# Reading a minibinder interface, one side chain at a time

The target is an S1 motif domain-containing protein from a Planctomycetota bacterium.

Target sequence, possibly a single domain: MSCDWLKPYIGCVVVCDLDEFYLVIGTLTDVSDLHLAFVDADLHDHREANSTKEVYVMETRKIGVRVNRARLAIPLHRLVGISRMDEVVA

Starting minibinder sequence: MKLKKYEVLEPSGRKRIVYAIEFDDGSYLAFDTKQSIETVKKNWRKYVEKNKLSELDLMSKEELARALRRPGKKGKENKVTLLEEVEIEN

Backbone model:
Amino acid sequence: MSCDWLKPYIGCVVVCDLDEFYLVIGTLTDVSDLHLAFVDADLHDHREANSTKEVYVMETRKIGVRVNRARLAIPLHRLVGISRMDEVVA
Amino acid sequence: MKLKKYEVLEPSGRKRIVYAIEFDDGSYLAFDTKQSIETVKKNWRKYVEKNKLSELDLMSKEELARALRRPGKKGKENKVTLLEEVEIEN
């Protein structure tokens, strides 16, 4: 599967739904057929949260990304969905 | 209107700076930046525009407090300290 459809997201703060437990919120800097790369990212393991993913994302939109990874790469095959942070709705 | 500078101490020991604009009706918008309160006071509209904040992002006092504390696993939450507060014009 080509990564071309991801290129418009480069430079954007995005919300990436991964597998069952993980969410990535950060600035997408590069894509390839194998991976996505981010700077200033929150790699979030939702098993550790006391809120829904939806509340977590909205709080992040409102007060900023809680950066826990200055740089992060994830395998493309783990991506379930991607949206721009500025297109997240309540 | 008021501009409030908060220090957010995360359970990890990481500190973040979050600014909140308190509108005359008691609602809030927030954003993070490491800039001084003087710089933010001069430029706050640019931060609102840059973060694409709108009426969707308005918070009550209680919503702001929850977003800053960000409760997590085993009752962990951030320690939030108001550092500075200044008047700003509409």

All structures and binding outcomes here come from computation rather than measurement.

## The binder's strands and loops

The first candidate, Glu10Ile, ranks worse than the starting design. Glu10, on the binder's first strand, rests against target Arg66, and with isoleucine the complex can no longer be modelled with confidence. An acidic side chain probably suits this positively charged neighbour better than a hydrocarbon does.

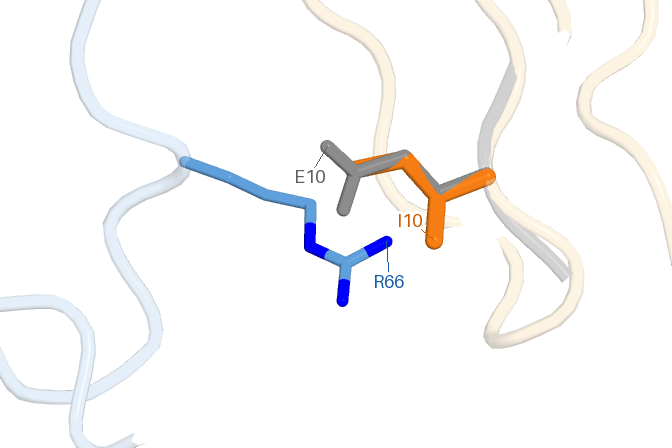
Glu10Ile laid onto the earlier design's pose, with the old side chain in gray, the new one in orange and target Arg66 in blue. The close-ups each come from a single predicted structure, whose polar contacts are dashed; the discussion ignores those that don't recur across predictions.

Leu58Gln leaves predicted affinity about where it was. Both side chains at this binder loop position only graze target Lys62. A hydrogen bond appears elsewhere, between binder Arg66 and the backbone of target Asn50, without a discernible benefit.

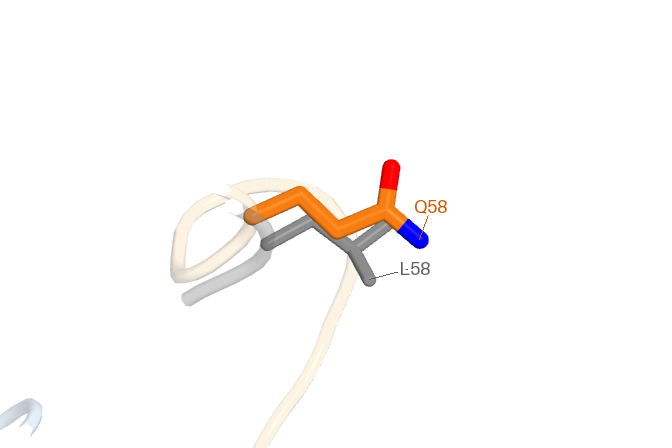
The binder edit Leu58Gln, with no target residue near enough to draw.

Asp32Ser is computed to be neutral. The loop aspartate brushes target Ile63, Gly64 and Val65, while serine hydrogen-bonds to the backbone of Ile63. That bond is apparently too little to matter.

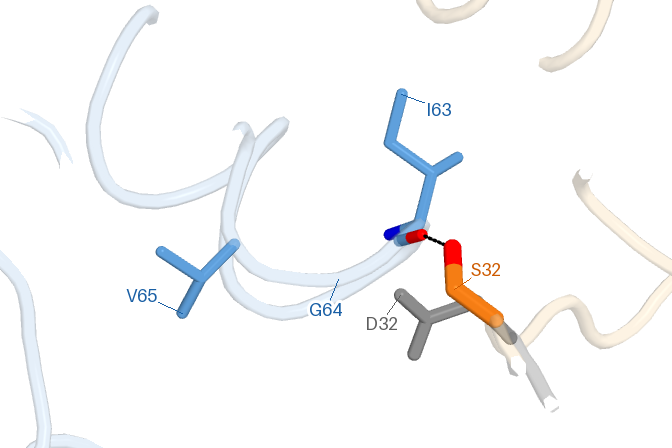
Asp32Ser beside target Ile63, Gly64 and Val65.

With Ile88Leu the ranking holds steady, so the starting design remains the running best. Neither side chain, on the binder's fourth strand, keeps up any contact with the target.

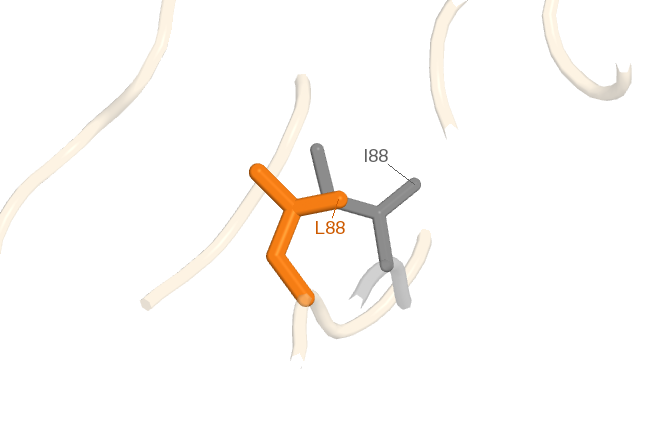
The binder edit Ile88Leu, with no target residue within drawing range.

Leu56Met is predicted to stabilize the complex and becomes the running best. Leucine in this binder loop only skims target Arg61, Lys62 and the tail from Val88 to Ala90. Methionine settles against target Val89 and Ala90, and binder Ala30 now meets target Ile63. A flexible, unbranched side chain may fit this surface more easily than the forked end of leucine.

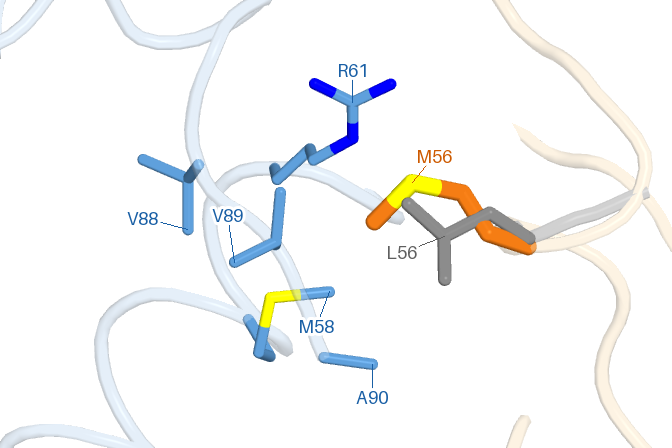
Leu56Met among target Met58, Arg61, Val88, Val89 and Ala90.

## Around target Ile63 and Arg66

Predicted affinity rises with Ala67Ile, which joins Met56 in the running best. On the binder's second helix, both alanine and isoleucine lie against target Glu59 and Ile63, but the larger side chain plausibly buries more nonpolar surface. Nearby, binder Glu63 gains a salt bridge to target Lys62, and binder Arg70 trades its contacts with target Tyr56 and Thr60 for contacts with target Asn50.

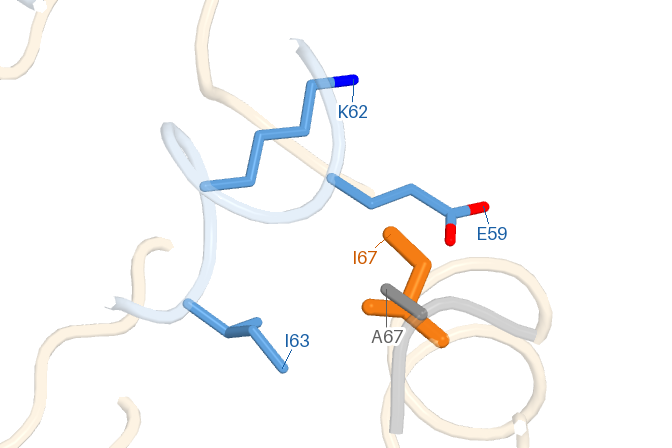
Ala67Ile facing target Glu59, Lys62 and Ile63.

Glu10Leu is computed to be unfavorable. In the running best, binder Glu10 both touches target Arg66 and forms a salt bridge with it. Leucine keeps the touch but cannot pair with the charge, and binder Arg70 also loses its hydrogen bond to the backbone of target Asn50. Together with Glu10Ile, this suggests that hydrophobic bulk is a poor substitute for the carboxylate.

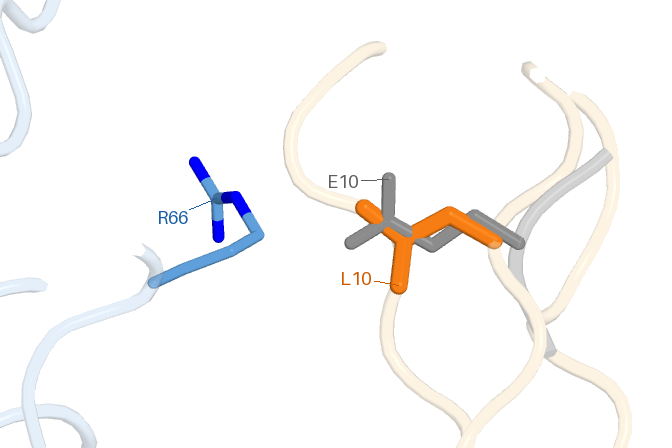
Glu10Leu next to target Arg66.

Leu68Gln ranks far worse. Leucine on the binder's second helix presses against target Ile63, and the glutamine candidate has no reliable placement on the target. The likely cost is a polar amide in a spot where it would shed water without finding hydrogen-bond partners.

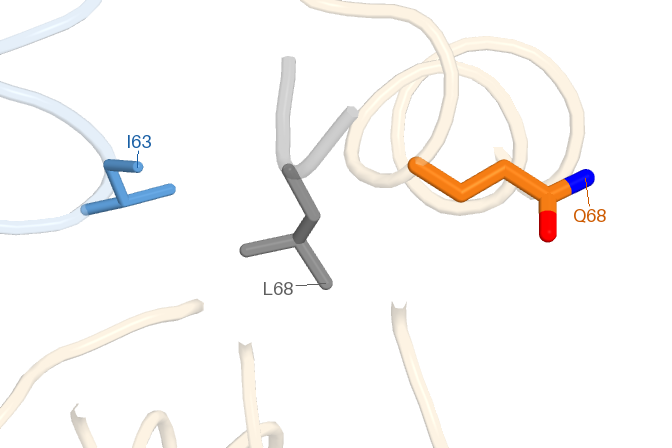
Leu68Gln laid onto the earlier design's pose, with target Ile63.

Ala30Glu is predicted to destabilize the complex severely. The alanine, on the binder's third strand, also sits against target Ile63, and with glutamate the modelled arrangement becomes uncertain. Extra bulk, a buried charge or both could be responsible.

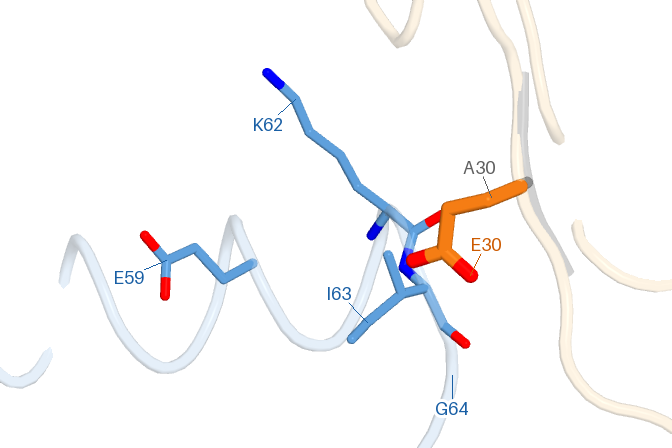
Ala30Glu laid onto the earlier design's pose, with target Glu59, Lys62, Ile63 and Gly64.

With Arg16Phe, predicted affinity falls. From the binder's second strand, arginine hydrogen-bonds to the backbone of target Gly64 and Val65 and leans on target Arg66. Phenylalanine keeps only the Arg66 contact, as its ring has no hydrogen-bond donor. Binder Val18 replaces Ala30 against target Ile63, binder Asp32 engages target Gly64 and Val65, and binder Glu10 loses its salt bridge. The new contacts seem not to repay the lost ones.

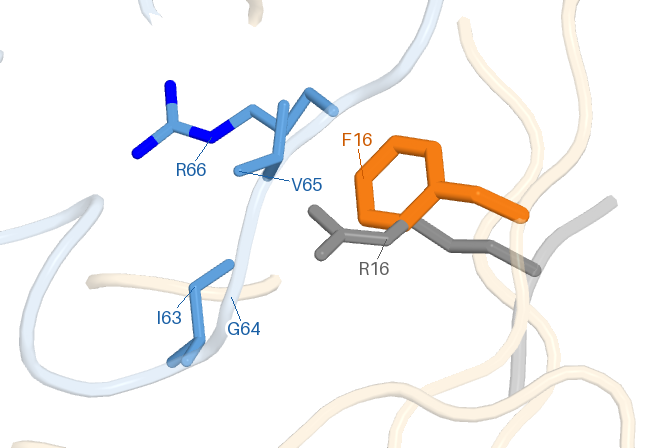
Arg16Phe alongside target Ile63, Gly64, Val65 and Arg66.

Arg66Tyr, on the binder's second helix, is computed to be strongly unfavorable. This arginine has no persistent target contact in the running best, and tyrosine merely grazes target Glu59. Around the target's own Arg66, the salt bridge from binder Glu10 disappears and binder Arg16 replaces Arg14 as the nearby positive charge. These shifts do not readily explain so large a drop.

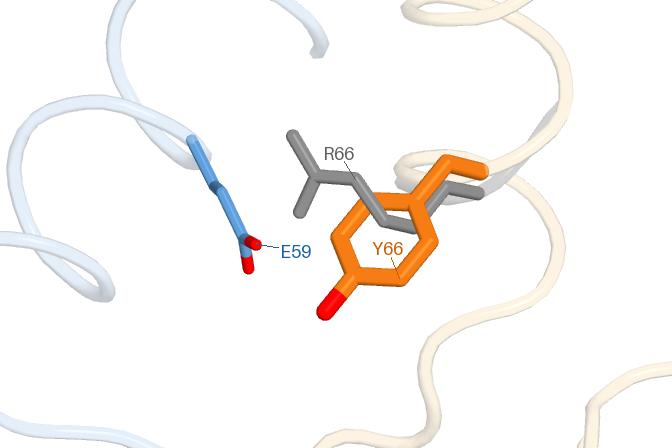
The binder edit Arg66Tyr near target Glu59.

Asp32Gln ranks better and is carried forward with Met56 and Ile67. Where aspartate hardly reached the target, glutamine hydrogen-bonds to the backbone of target Ile63, Gly64 and Val65 and nestles against Gly64. Its longer reach, with an amide that both donates and accepts, probably lets it engage this backbone more fully than aspartate or serine. The gain comes even though binder Glu10 loses its salt bridge and binder Arg16 its bond to target Gly64.

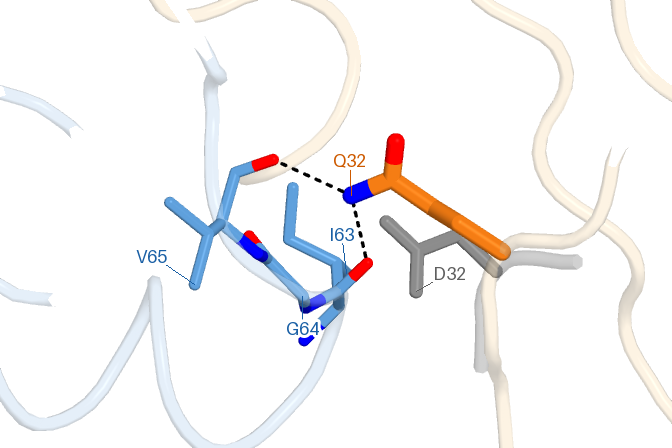
Asp32Gln with target Ile63, Gly64 and Val65.

## The second helix and its loop, opposite target Glu59

Ile67Asn lowers predicted affinity. Asparagine still lies against target Glu59 and Ile63, but binder Gln32 loses its hydrogen bonds to target Ile63 and Gly64. New bonds from the backbones of binder Arg70 and Gly72, to target Arg66 and His44 respectively, do not compensate. Isoleucine may help seat the binder so that Gln32 lines up.

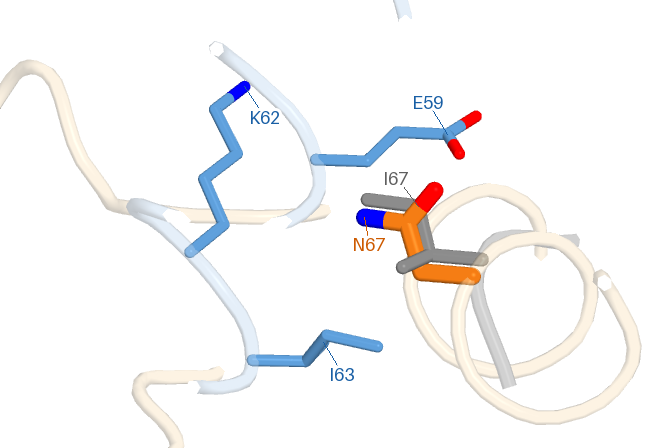
Ile67Asn opposite target Glu59, Lys62 and Ile63.

Ile67Ser also ranks worse than the running best. Serine retains contact with target Glu59 and Ile63, yet the same Gln32 bonds vanish, as does the salt bridge between binder Glu63 and target Lys62. A small polar residue can touch the same neighbours as isoleucine while apparently covering them less well.

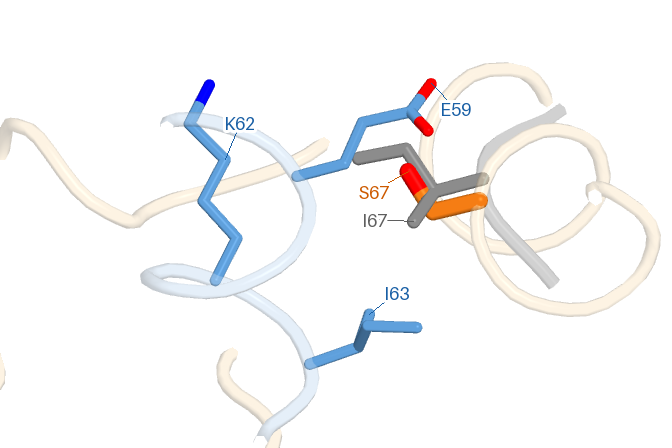
Ile67Ser with target Glu59, Lys62 and Ile63.

Arg70Asn is computed to be favorable and enters the running best. In the loop after the binder's second helix, arginine forms a salt bridge with target Glu59, touches target Ser51 and bonds to the backbone of target Asn50. Asparagine hydrogen-bonds to Asn50 and Glu59, and its backbone bonds to target Arg66. Binder Arg66 takes over the salt bridge, while binder Gly72 pairs backbone to backbone with target Asn50. The shorter side chain may let the whole loop lie closer.

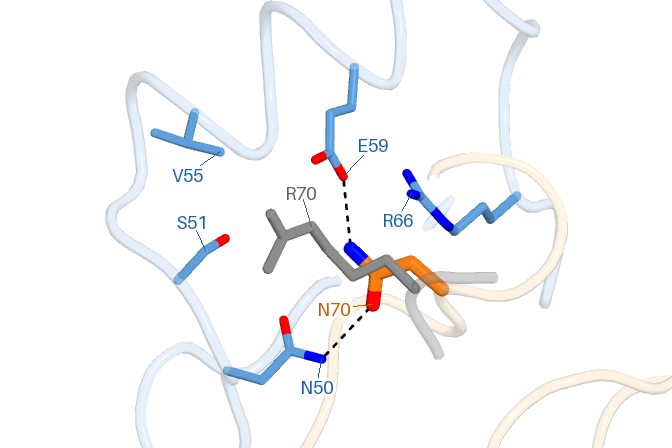
Arg70Asn among target Asn50, Ser51, Val55, Glu59 and Arg66.

Predicted affinity falls sharply with Ile67Phe. Isoleucine fits against target Glu59 and Ile63, whereas the phenylalanine candidate yields no trustworthy bound structure. The rigid ring is probably too large for a site that otherwise seems to reward nonpolar bulk.

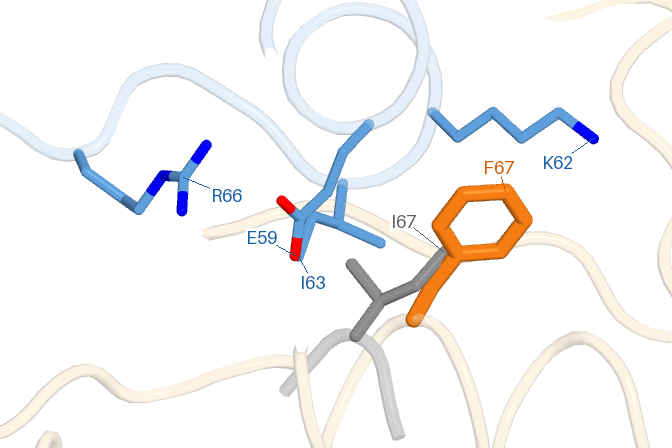
Ile67Phe with target Glu59, Lys62, Ile63 and Arg66.

## Binder loops near the target's tail and Asn50

Met56Leu is predicted to destabilize the complex. In the running best, methionine rests on target Arg61 and Ala90, while the restored leucine only brushes target Lys62. This agrees with the earlier comparison of the two residues, now in a different background.

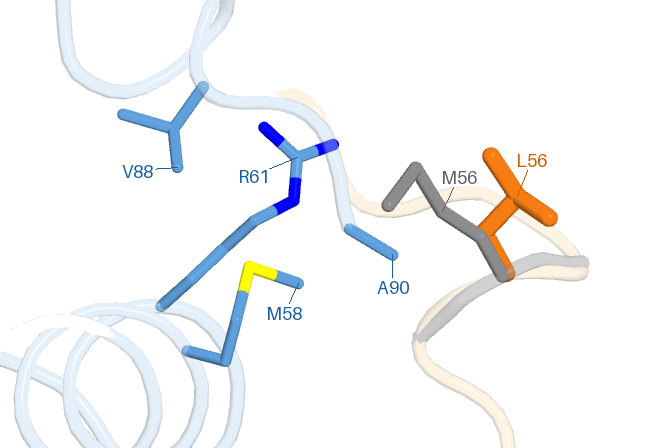
Met56Leu near target Met58, Arg61, Val88 and Ala90.

Met56Val ranks about level with the running best, which keeps its methionine. Valine makes only glancing contact with target Arg61 and Lys62, so the contacts do not explain why it matches methionine when leucine does not. Reaching the target's tail appears not to be essential.

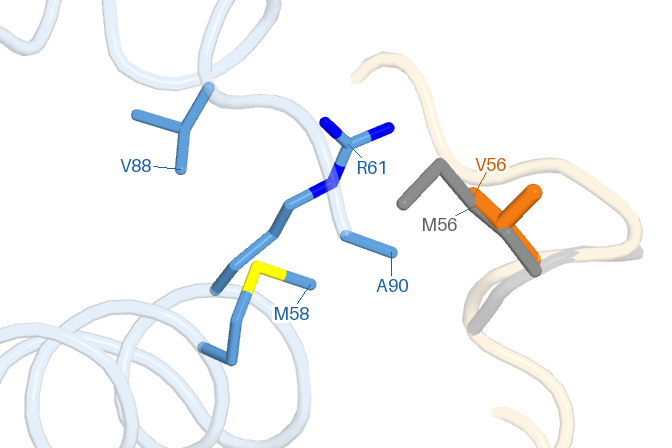
Met56Val near target Met58, Arg61, Val88 and Ala90.

Gly72Leu is computed to be unfavorable and is not kept. Leucine preserves this loop's backbone bond to target Asn50 and adds contact with target Tyr56 and Arg66, while binder Asn70 and Pro71 pick up target Ser51 and Asn50 respectively. However, binder Met59 leaves target Ile63, binder Arg66 loses its salt bridge to target Glu59, and the Asn70 backbone lets go of target Arg66. Glycine's small size and flexibility may permit a loop shape that serves the wider interface better.

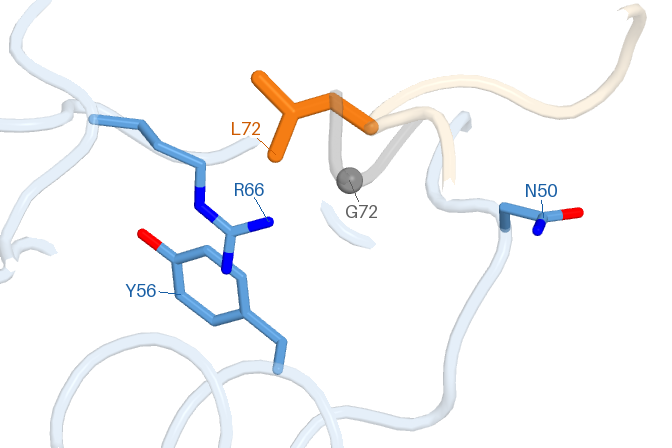
Gly72Leu beside target Asn50, Tyr56 and Arg66.

## The interface as a whole

The best design overall carries Asp32Gln + Leu56Met + Ala67Ile + Arg70Asn, and its predicted affinity is far above that of the start.

Final minibinder sequence: MKLKKYEVLEPSGRKRIVYAIEFDDGSYLAFQTKQSIETVKKNWRKYVEKNKLSEMDLMSKEELARILRNPGKKGKENKVTLLEEVEIEN

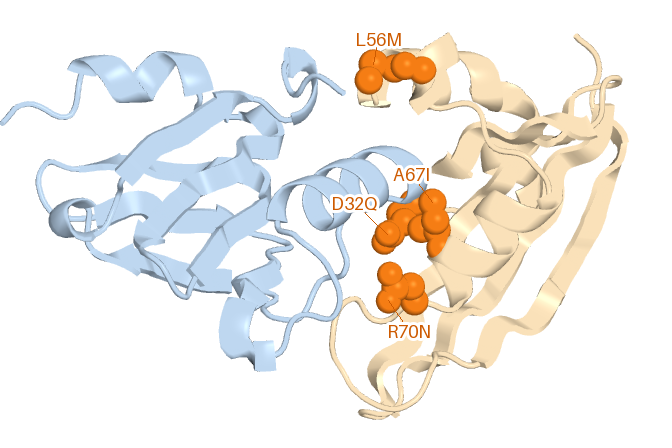
The final complex, with the target in pale blue, the binder in pale orange and the side chains that differ from the start as orange spheres.

The predictions favor a close, nonpolar fit around target Ile63: a small alanine at binder position 30, isoleucine at 67 and leucine at 68, with Met59 alongside. Next to that patch, they favor long polar side chains that can reach the target backbone from Ile63 to Val65, namely glutamine at binder position 32 and arginine at 16. In the binder loop facing target Glu48 to Asn50, they favor asparagine at 70 and glycine at 72, with much of the bonding done by the backbone. At binder position 56, methionine or valine is preferred to leucine.

Complementary charges complete the modelled interface, with binder Lys52, Asp57, Glu63 and Arg66 pairing with target Asp86, Arg61, Lys62 and Glu59 respectively. The edits at binder positions 58 and 88 make little difference.

The predictions disfavor aliphatic replacements for binder Glu10, phenylalanine at 16, small polar residues at 67 and leucine at 72. Their heaviest penalties fall on tyrosine at binder position 66 and on a charge at 30, an aromatic ring at 67 or an amide at 68, the positions that cradle target Ile63.